The starting design is a 75-residue minibinder with three helices, and its target is a DM2 domain-containing protein from Sphingomonas. Every structure and every effect on binding described here comes from computation, not measurement.

Target: MARTAEKSGKGETAAAEKKTKATAKPAAKATGSARGGITAPVTPSADLAEIVGKADLPRSEVVKKVWEYIKKHDLQDAKDRRQINGDDKLQKIFGKPSVSMFEMNKHLSAHLTAKKD

Starting design: NPPKLSEKEVFKILYREALEVAKEVKEDYIEPIIPLIAYVVMKEYGYDPNNEEDQKIMEKIAERVIKLVKKKLSQ

Predicted starting complex, target first:
Amino acid sequence: MARTAEKSGKGETAAAEKKTKATAKPAAKATGSARGGITAPVTPSADLAEIVGKADLPRSEVVKKVWEYIKKHDLQDAKDRRQINGDDKLQKIFGKPSVSMFEMNKHLSAHLTAKKD
Amino acid sequence: NPPKLSEKEVFKILYREALEVAKEVKEDYIEPIIPLIAYVVMKEYGYDPNNEEDQKIMEKIAERVIKLVKKKLSQ
Repeated sequence: MARTAEKSGKGETAAAEKKTKATAKPAAKATGSARGGITAPVTPSADLAEIVGKADLPRSEVVKKVWEYIKKHDLQDAKDRRQINGDDKLQKIFGKPSVSMFEMNKHLSAHLTAKKD
Repeated sequence: NPPKLSEKEVFKILYREALEVAKEVKEDYIEPIIPLIAYVVMKEYGYDPNNEEDQKIMEKIAERVIKLVKKKLSQ
């Protein structure tokens, strides 16, 4: 039978979880960096600074200040509250008239730079 | 290039992170803050927000997480 040729290195050892647990540690580190990504300080562009200020601030604070601006100026779409209709200032950031709250973060990211040490 | 995690695995990570952040912010900020968390987390796990298909997956997962977080915190 040809079975004797190959099946020595098989998935049965994967049932032993000890080594799998050790190799999963890199994923835990990536999970930890998620929090650092929203608290890390960033520098807003001149256009974004008109909304959030010139000072460096955490990325989470940028989103909070933009949200406060959106609510203050009533920029949420009447039919879909998750769609944001930009005024003159926000359209400079979006590069188009309207974006969803989910899409907004890539546009904000283009107007943010990581703070240099 | 980081390896792309499955949607199921990314959802579990995002939900846990979103719950922790949501406990620390006022309710007014839950809706905008979770899309930010999704943006950061899913990029770390290989999703590209400039890829239209990936962006739709990111939106789908973030929307579900928003609903579950708001439900959990209302209990």

The binder's second helix makes most of the contacts, with Leu36 lying against target Ile38, Arg59, Ser60, Val63 and Asn105. The first helix meets target Ala34, Arg35 and Ile38, while the third reaches target Arg82 and Phe102.

Each round mutates the reference, meaning the best design so far. Mutated residues always belong to the binder.

## Round 1

Should aspartate in place of Tyr29, with alanine in place of Glu59, be considered a downgrade?

Result: Yes, a large predicted downgrade, so the reference stays. Tyr29, in the second helix, rests against target Lys64, Trp67 and Glu68 and hydrogen-bonds to the last. Aspartate keeps only Lys64 and brings a negative charge near Glu68, probably causing repulsion. Ala59 retains the contact with target Phe102.

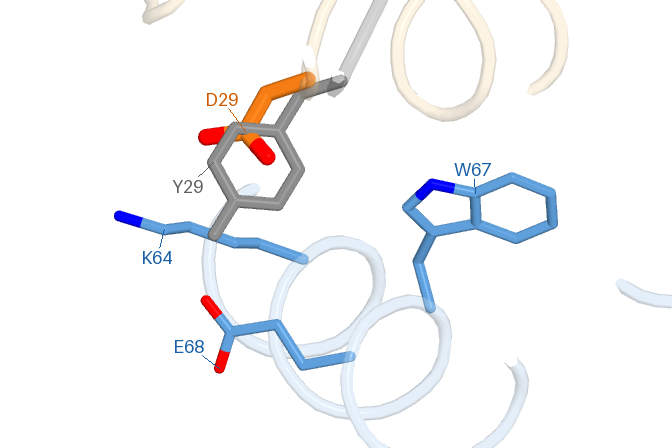
Aspartate in place of Tyr29 near target Lys64, Trp67 and Glu68, with the old side chain gray, the new one orange and target residues blue. Throughout, dashed lines are the polar contacts of just the one model drawn; a bond that most other predictions lack is treated as absent in the text.

## Round 2

Would tryptophan in place of Val25 and isoleucine in place of Asp28 make the design bind less well?

Result: Yes, it is predicted to bind less well, and both are dropped. Trp25 reaches from a loop to target Ser60 and Lys64, where valine only grazes Lys64. Ile28 keeps the backbone hydrogen bond to target Trp67 but loses the salt bridge to target Lys71, which may outweigh the added packing.

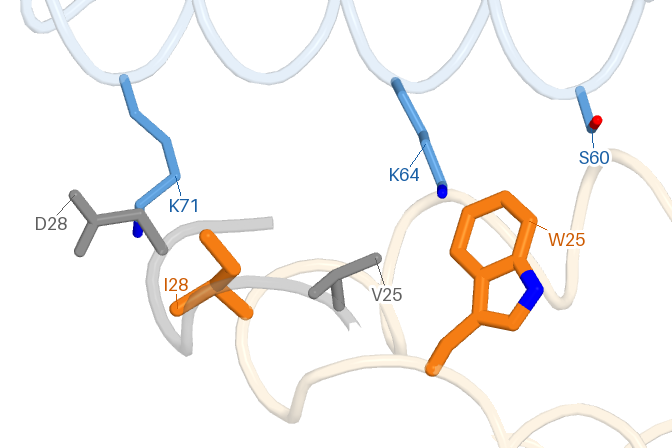
Tryptophan at 25 and isoleucine at 28, with target Ser60, Lys64 and Lys71.

## Round 3

Glutamate in place of Val40, alanine in place of Glu59: good idea or bad idea?

Result: Bad idea; predicted binding drops, and the reference stands. Glu40 trades valine's packing against target Gly37 and Ile38 for a salt bridge with target Arg59. Around target Phe102, binder Met58 gains contact and Ile66 loses it. A new charge pair need not repay lost nonpolar contact.

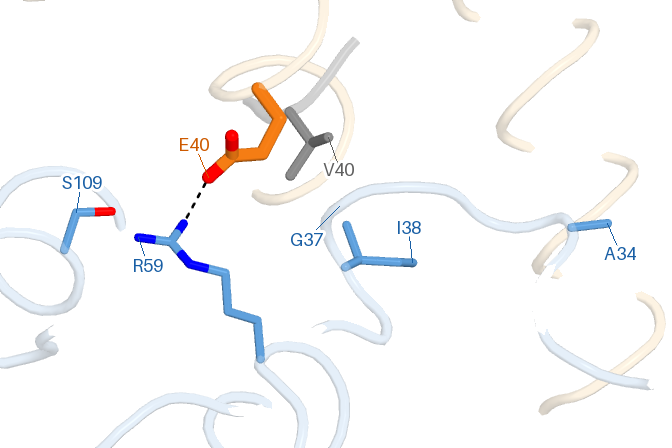
Glutamate at 40, with target Ala34, Gly37, Ile38, Arg59 and Ser109.

## Round 4

Do proline in place of Glu20 and serine in place of Glu63 improve binding?

Result: Yes, predicted binding goes up, and this becomes the reference. Pro20, in the first helix, gives up a salt bridge and only brushes target Arg35. Ser63, in the third, replaces a salt bridge to target Arg82 with a hydrogen bond. These contacts do not explain the gain.

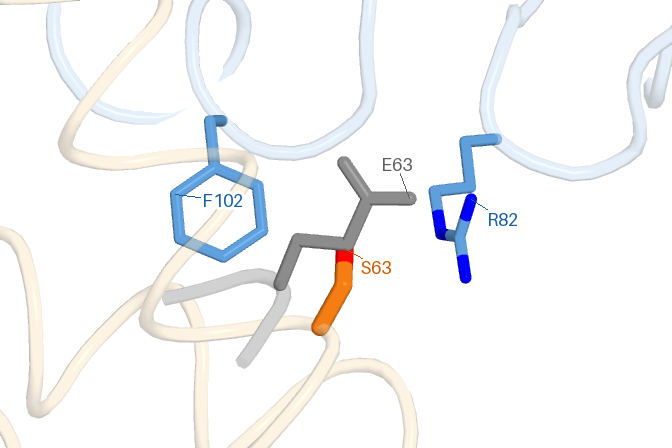
Serine at 63, with target Arg82 and Phe102.

## Round 5

Do glutamate in place of Tyr39 and phenylalanine in place of Tyr45 weaken or strengthen the association?

Result: They weaken it in the model and are discarded. Tyr39 lies along target Asn105, Lys106 and Ser109. Glutamate instead forms a salt bridge to target Arg59 and hydrogen bonds to Asn105 and Ser109, while Phe45 picks up target Ala30. Binder Pro49 also loses its packing against Lys106. The ring's broad surface may be worth more than the polar bonds.

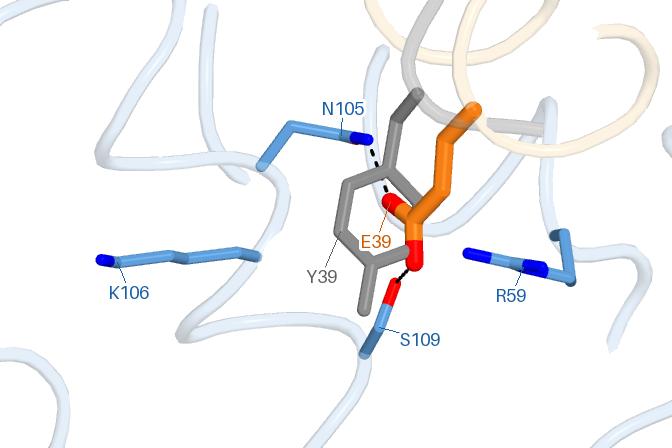
Glutamate at 39, with target Arg59, Asn105, Lys106 and Ser109.

## Round 6

Is alanine in place of Pro35, with isoleucine in place of Val41, a downgrade?

Result: No, a predicted upgrade, and both carry forward. Like proline, Ala35 touches target Phe102 and bonds through the backbone to target Asn105. Position 41 still meets target Ala34. Binder Glu31 gains target Met101, while Asp28 loses its bond to target Trp67. Alanine may suit the second helix better, or isoleucine may fit more snugly.

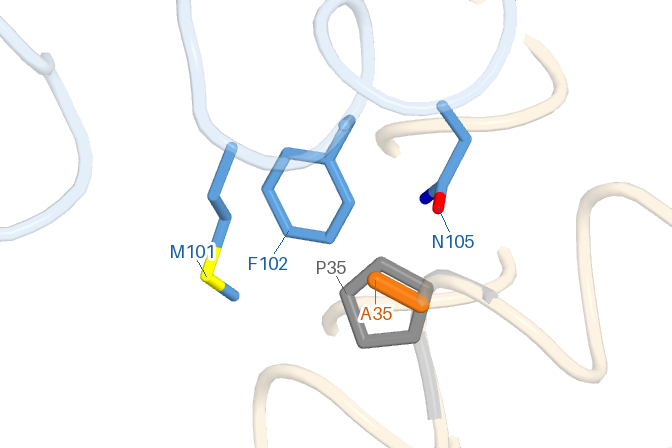
Alanine at 35, with target Met101, Phe102 and Asn105 and the old binder overlaid on the new pose.

## Round 7

Would methionine in place of Tyr29 and lysine in place of Tyr45 make the design bind less well?

Result: No, it is expected to bind better and becomes the reference. Met29 keeps target Lys64 but releases Trp67 and Glu68, and Lys45 gives up tyrosine's contacts with target Ala30. Meanwhile, binder Pro32 gains target Met101 and Ile33 gains target Ile38. Perhaps the helix settles more closely, though neither mutation can be credited alone.

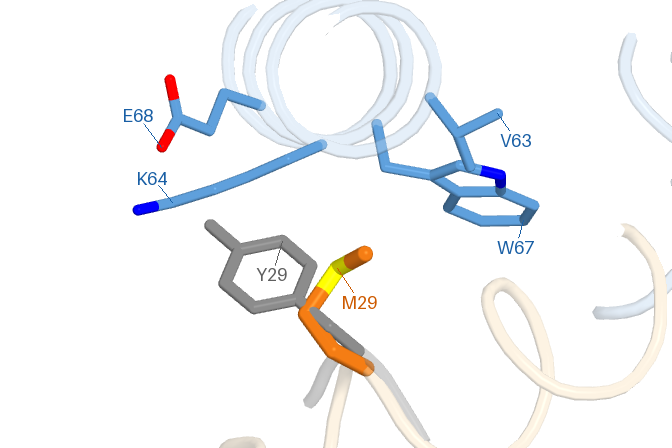
Methionine at 29, with target Val63, Lys64, Trp67 and Glu68.

## Round 8

Glutamine in place of Glu31, lysine in place of Pro49: good or bad for binding?

Result: Bad; predicted binding falls sharply, so neither stays. Gln31 still touches target Met101 but, being neutral, loses the salt bridge to target Arg82. Pro49, in a loop, packs against target Lys106 and forms a backbone hydrogen bond with it, whereas lysine hardly reaches it. Either loss could matter.

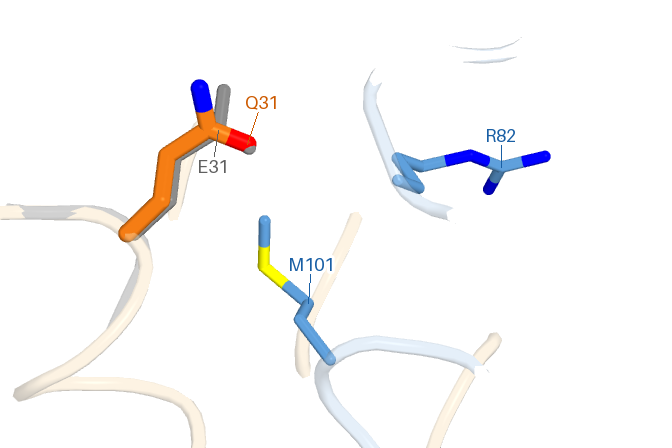
Glutamine at 31, with target Arg82 and Met101.

## Round 9

Do asparagine in place of Val21 and phenylalanine in place of Ser63 improve binding?

Result: No, predicted binding is far worse, and the reference holds. Position 21 stays marginal beside target Arg35 and Ile38. Phe63 packs against target Arg82 and Phe102, but serine's hydrogen bond and binder Glu31's salt bridge to Arg82 both disappear. The ring may crowd this polar spot.

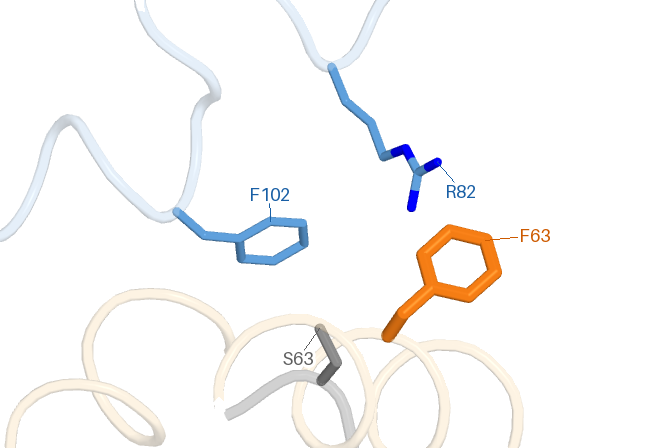
Phenylalanine at 63, with target Arg82 and Phe102.

## Round 10

Do methionine in place of Leu36 and threonine in place of Val40 weaken or strengthen the association?

Result: They are predicted to weaken it and are set aside. Met36 keeps target Arg59 and Val63 and adds Asn105, but loses Ile38 and Ser60. Thr40, like valine, makes only glancing contact. Branched leucine probably fills this central site better.

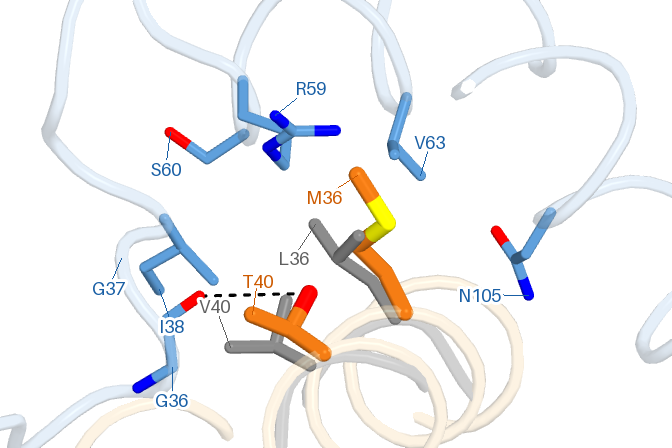
Methionine at 36 and threonine at 40, with target Gly36, Gly37, Ile38, Arg59, Ser60, Val63 and Asn105.

## Round 11

Should glutamine in place of Arg16, with lysine in place of Leu36, count as a downgrade?

Result: Yes, a steep one by prediction, leaving the reference unchanged. Neither residue at 16 has steady target contact. Lys36 loses target Ile38 and Ser60, as methionine does, and also puts a positive charge beside target Arg59, which likely deepens the loss.

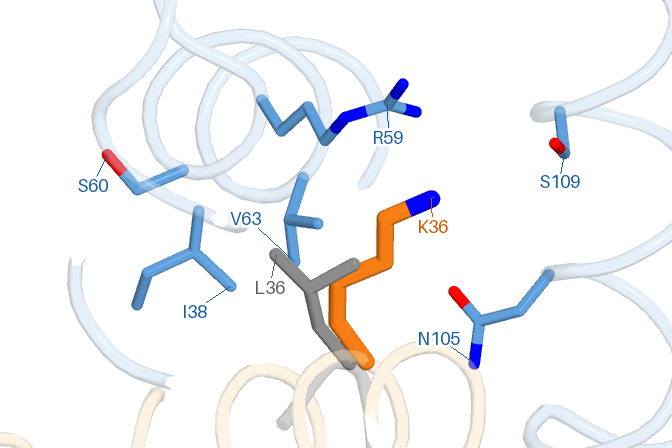
Lysine at 36, with target Ile38, Arg59, Ser60, Val63, Asn105 and Ser109.

## Round 12

Would glutamate in place of Pro49 and isoleucine in place of Ala62 make the design bind less well?

Result: Yes, far less well in the model, so both are dropped. Glu49 touches target Lys106 without the backbone hydrogen bond. Ile62 still meets target Phe102, but binder Ile66 no longer does, suggesting that the extra bulk displaces its neighbor.

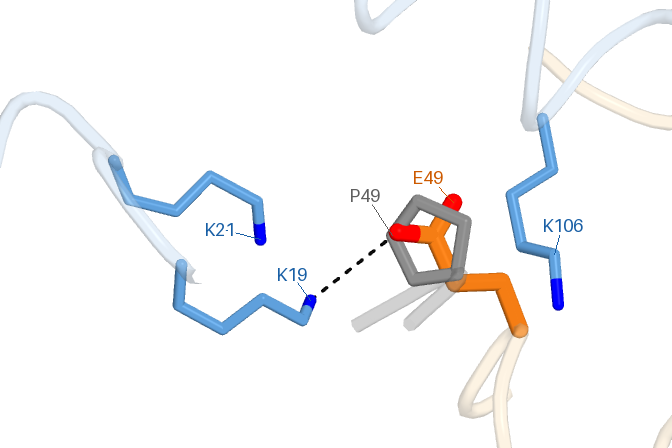
Glutamate at 49, with target Lys19, Lys21 and Lys106.

## Round 13

Glutamate in place of Pro20, leucine in place of Met29: good idea or bad?

Result: Bad; computed binding declines, and the reference remains. Glu20 does not recover its original salt bridge to target Arg35. Leu29 keeps target Lys64, but the Pro32 and Ile33 contacts gained in round 7 vanish, as does Pro49's hydrogen bond. Methionine's flexibility may help seat the helix.

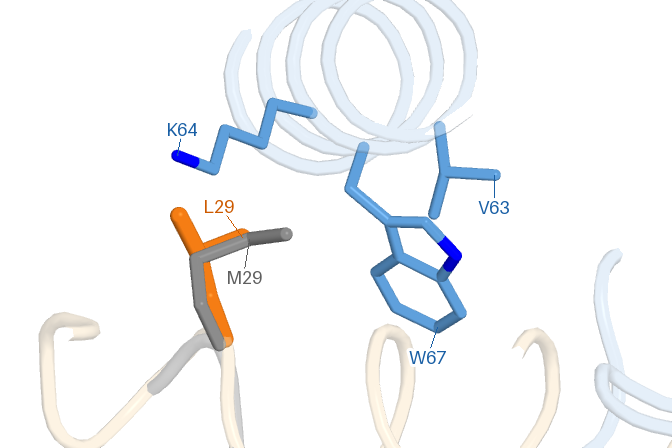
Leucine at 29, with target Val63, Lys64 and Trp67.

## Round 14

Do lysine in place of Glu17 and arginine in place of Pro49 improve binding?

Result: No, it is predicted to worsen, and neither is kept. Lys17 touches target Ala34 as glutamate does. Arg49 only skims target Lys106. All three replacements of Pro49 lose the backbone hydrogen bond, so proline may hold the loop in shape.

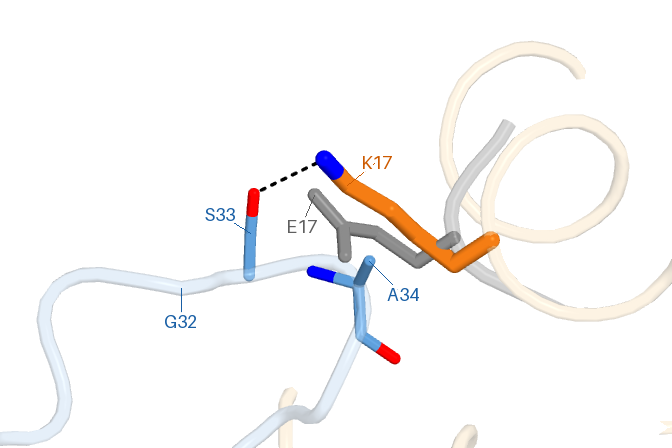
Lysine at 17, with target Gly32, Ser33 and Ala34.

## Round 15

Do glycine in place of Glu24 and threonine in place of Ile57 weaken or strengthen the association?

Result: Neither; predicted binding is about the same, and the reference is retained. Gly24 removes a salt bridge from the first helix to target Arg35, and position 57 has no steady target contact either way. That bridge appears dispensable.

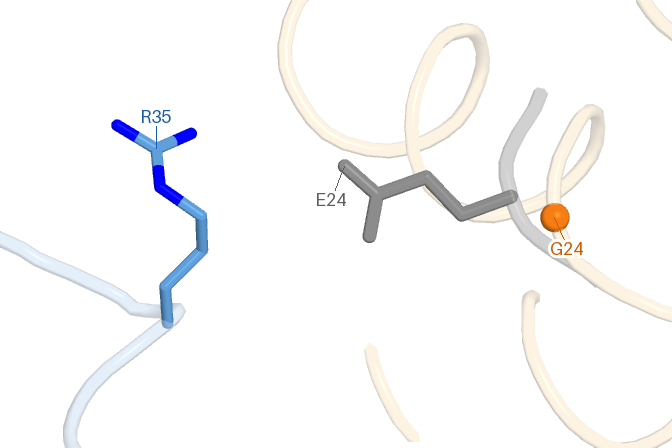
Glycine at 24, with target Arg35.

## Round 16

Is glycine in place of Ser63, with leucine in place of Ile66, a downgrade?

Result: Yes, a predicted downgrade, so the reference stays. Gly63 lacks serine's hydrogen bond to target Arg82, and Leu66 loses isoleucine's packing against target Phe102. Both losses plausibly loosen the third helix's hold.

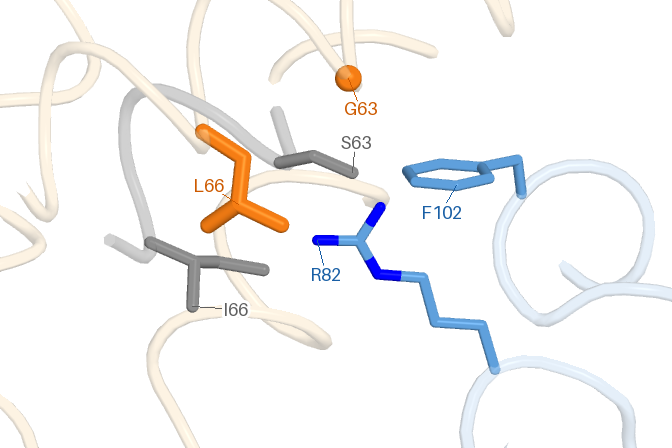
Glycine at 63 and leucine at 66, with target Arg82 and Phe102.

## What the target wants

The best design comes from round 7 and carries Pro20, Met29, Ala35, Ile41, Lys45 and Ser63. It is predicted to bind far better than the start, with a confidently modelled interface.

Final design: NPPKLSEKEVFKILYREALPVAKEVKEDMIEPIIALIAYVIMKEKGYDPNNEEDQKIMEKIASRVIKLVKKKLSQ

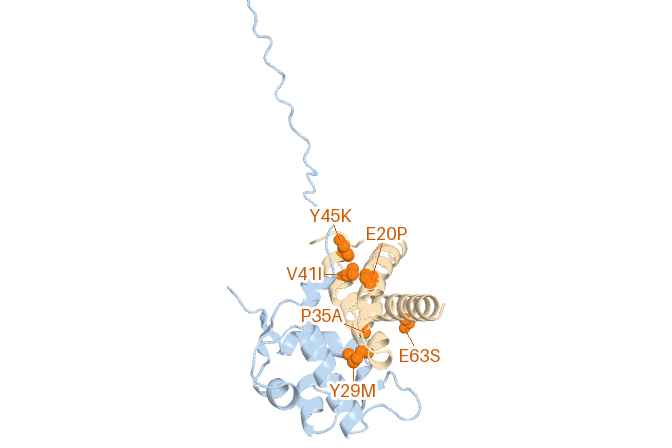
The final complex, with the target pale blue, the binder pale orange and side chains that differ from the start as orange spheres.

Mutations come in pairs throughout, so individual preferences are inferences. The predictions favor a largely nonpolar second helix: Leu36, Ile33 and Ile37 around target Ile38, flexible Met29 against target Lys64, Pro32 against target Trp67 and Met101, Ile41 against target Ala34, and aromatic Tyr39 along target Asn105, Lys106 and Ser109. Target Phe102 suits small Ala35 and Ala62 alongside Ile66.

Around this core, they favor acidic Asp28 for target Lys71, acidic Glu31 and small, polar Ser63 for target Arg82, and Pro49 for target Lys106. Salt bridges to target Arg35 seem optional. They disfavor an acid at 29, a positive charge at 36, bulk at 62 or 63, and trading the packing at 39 or 40 for a salt bridge to target Arg59.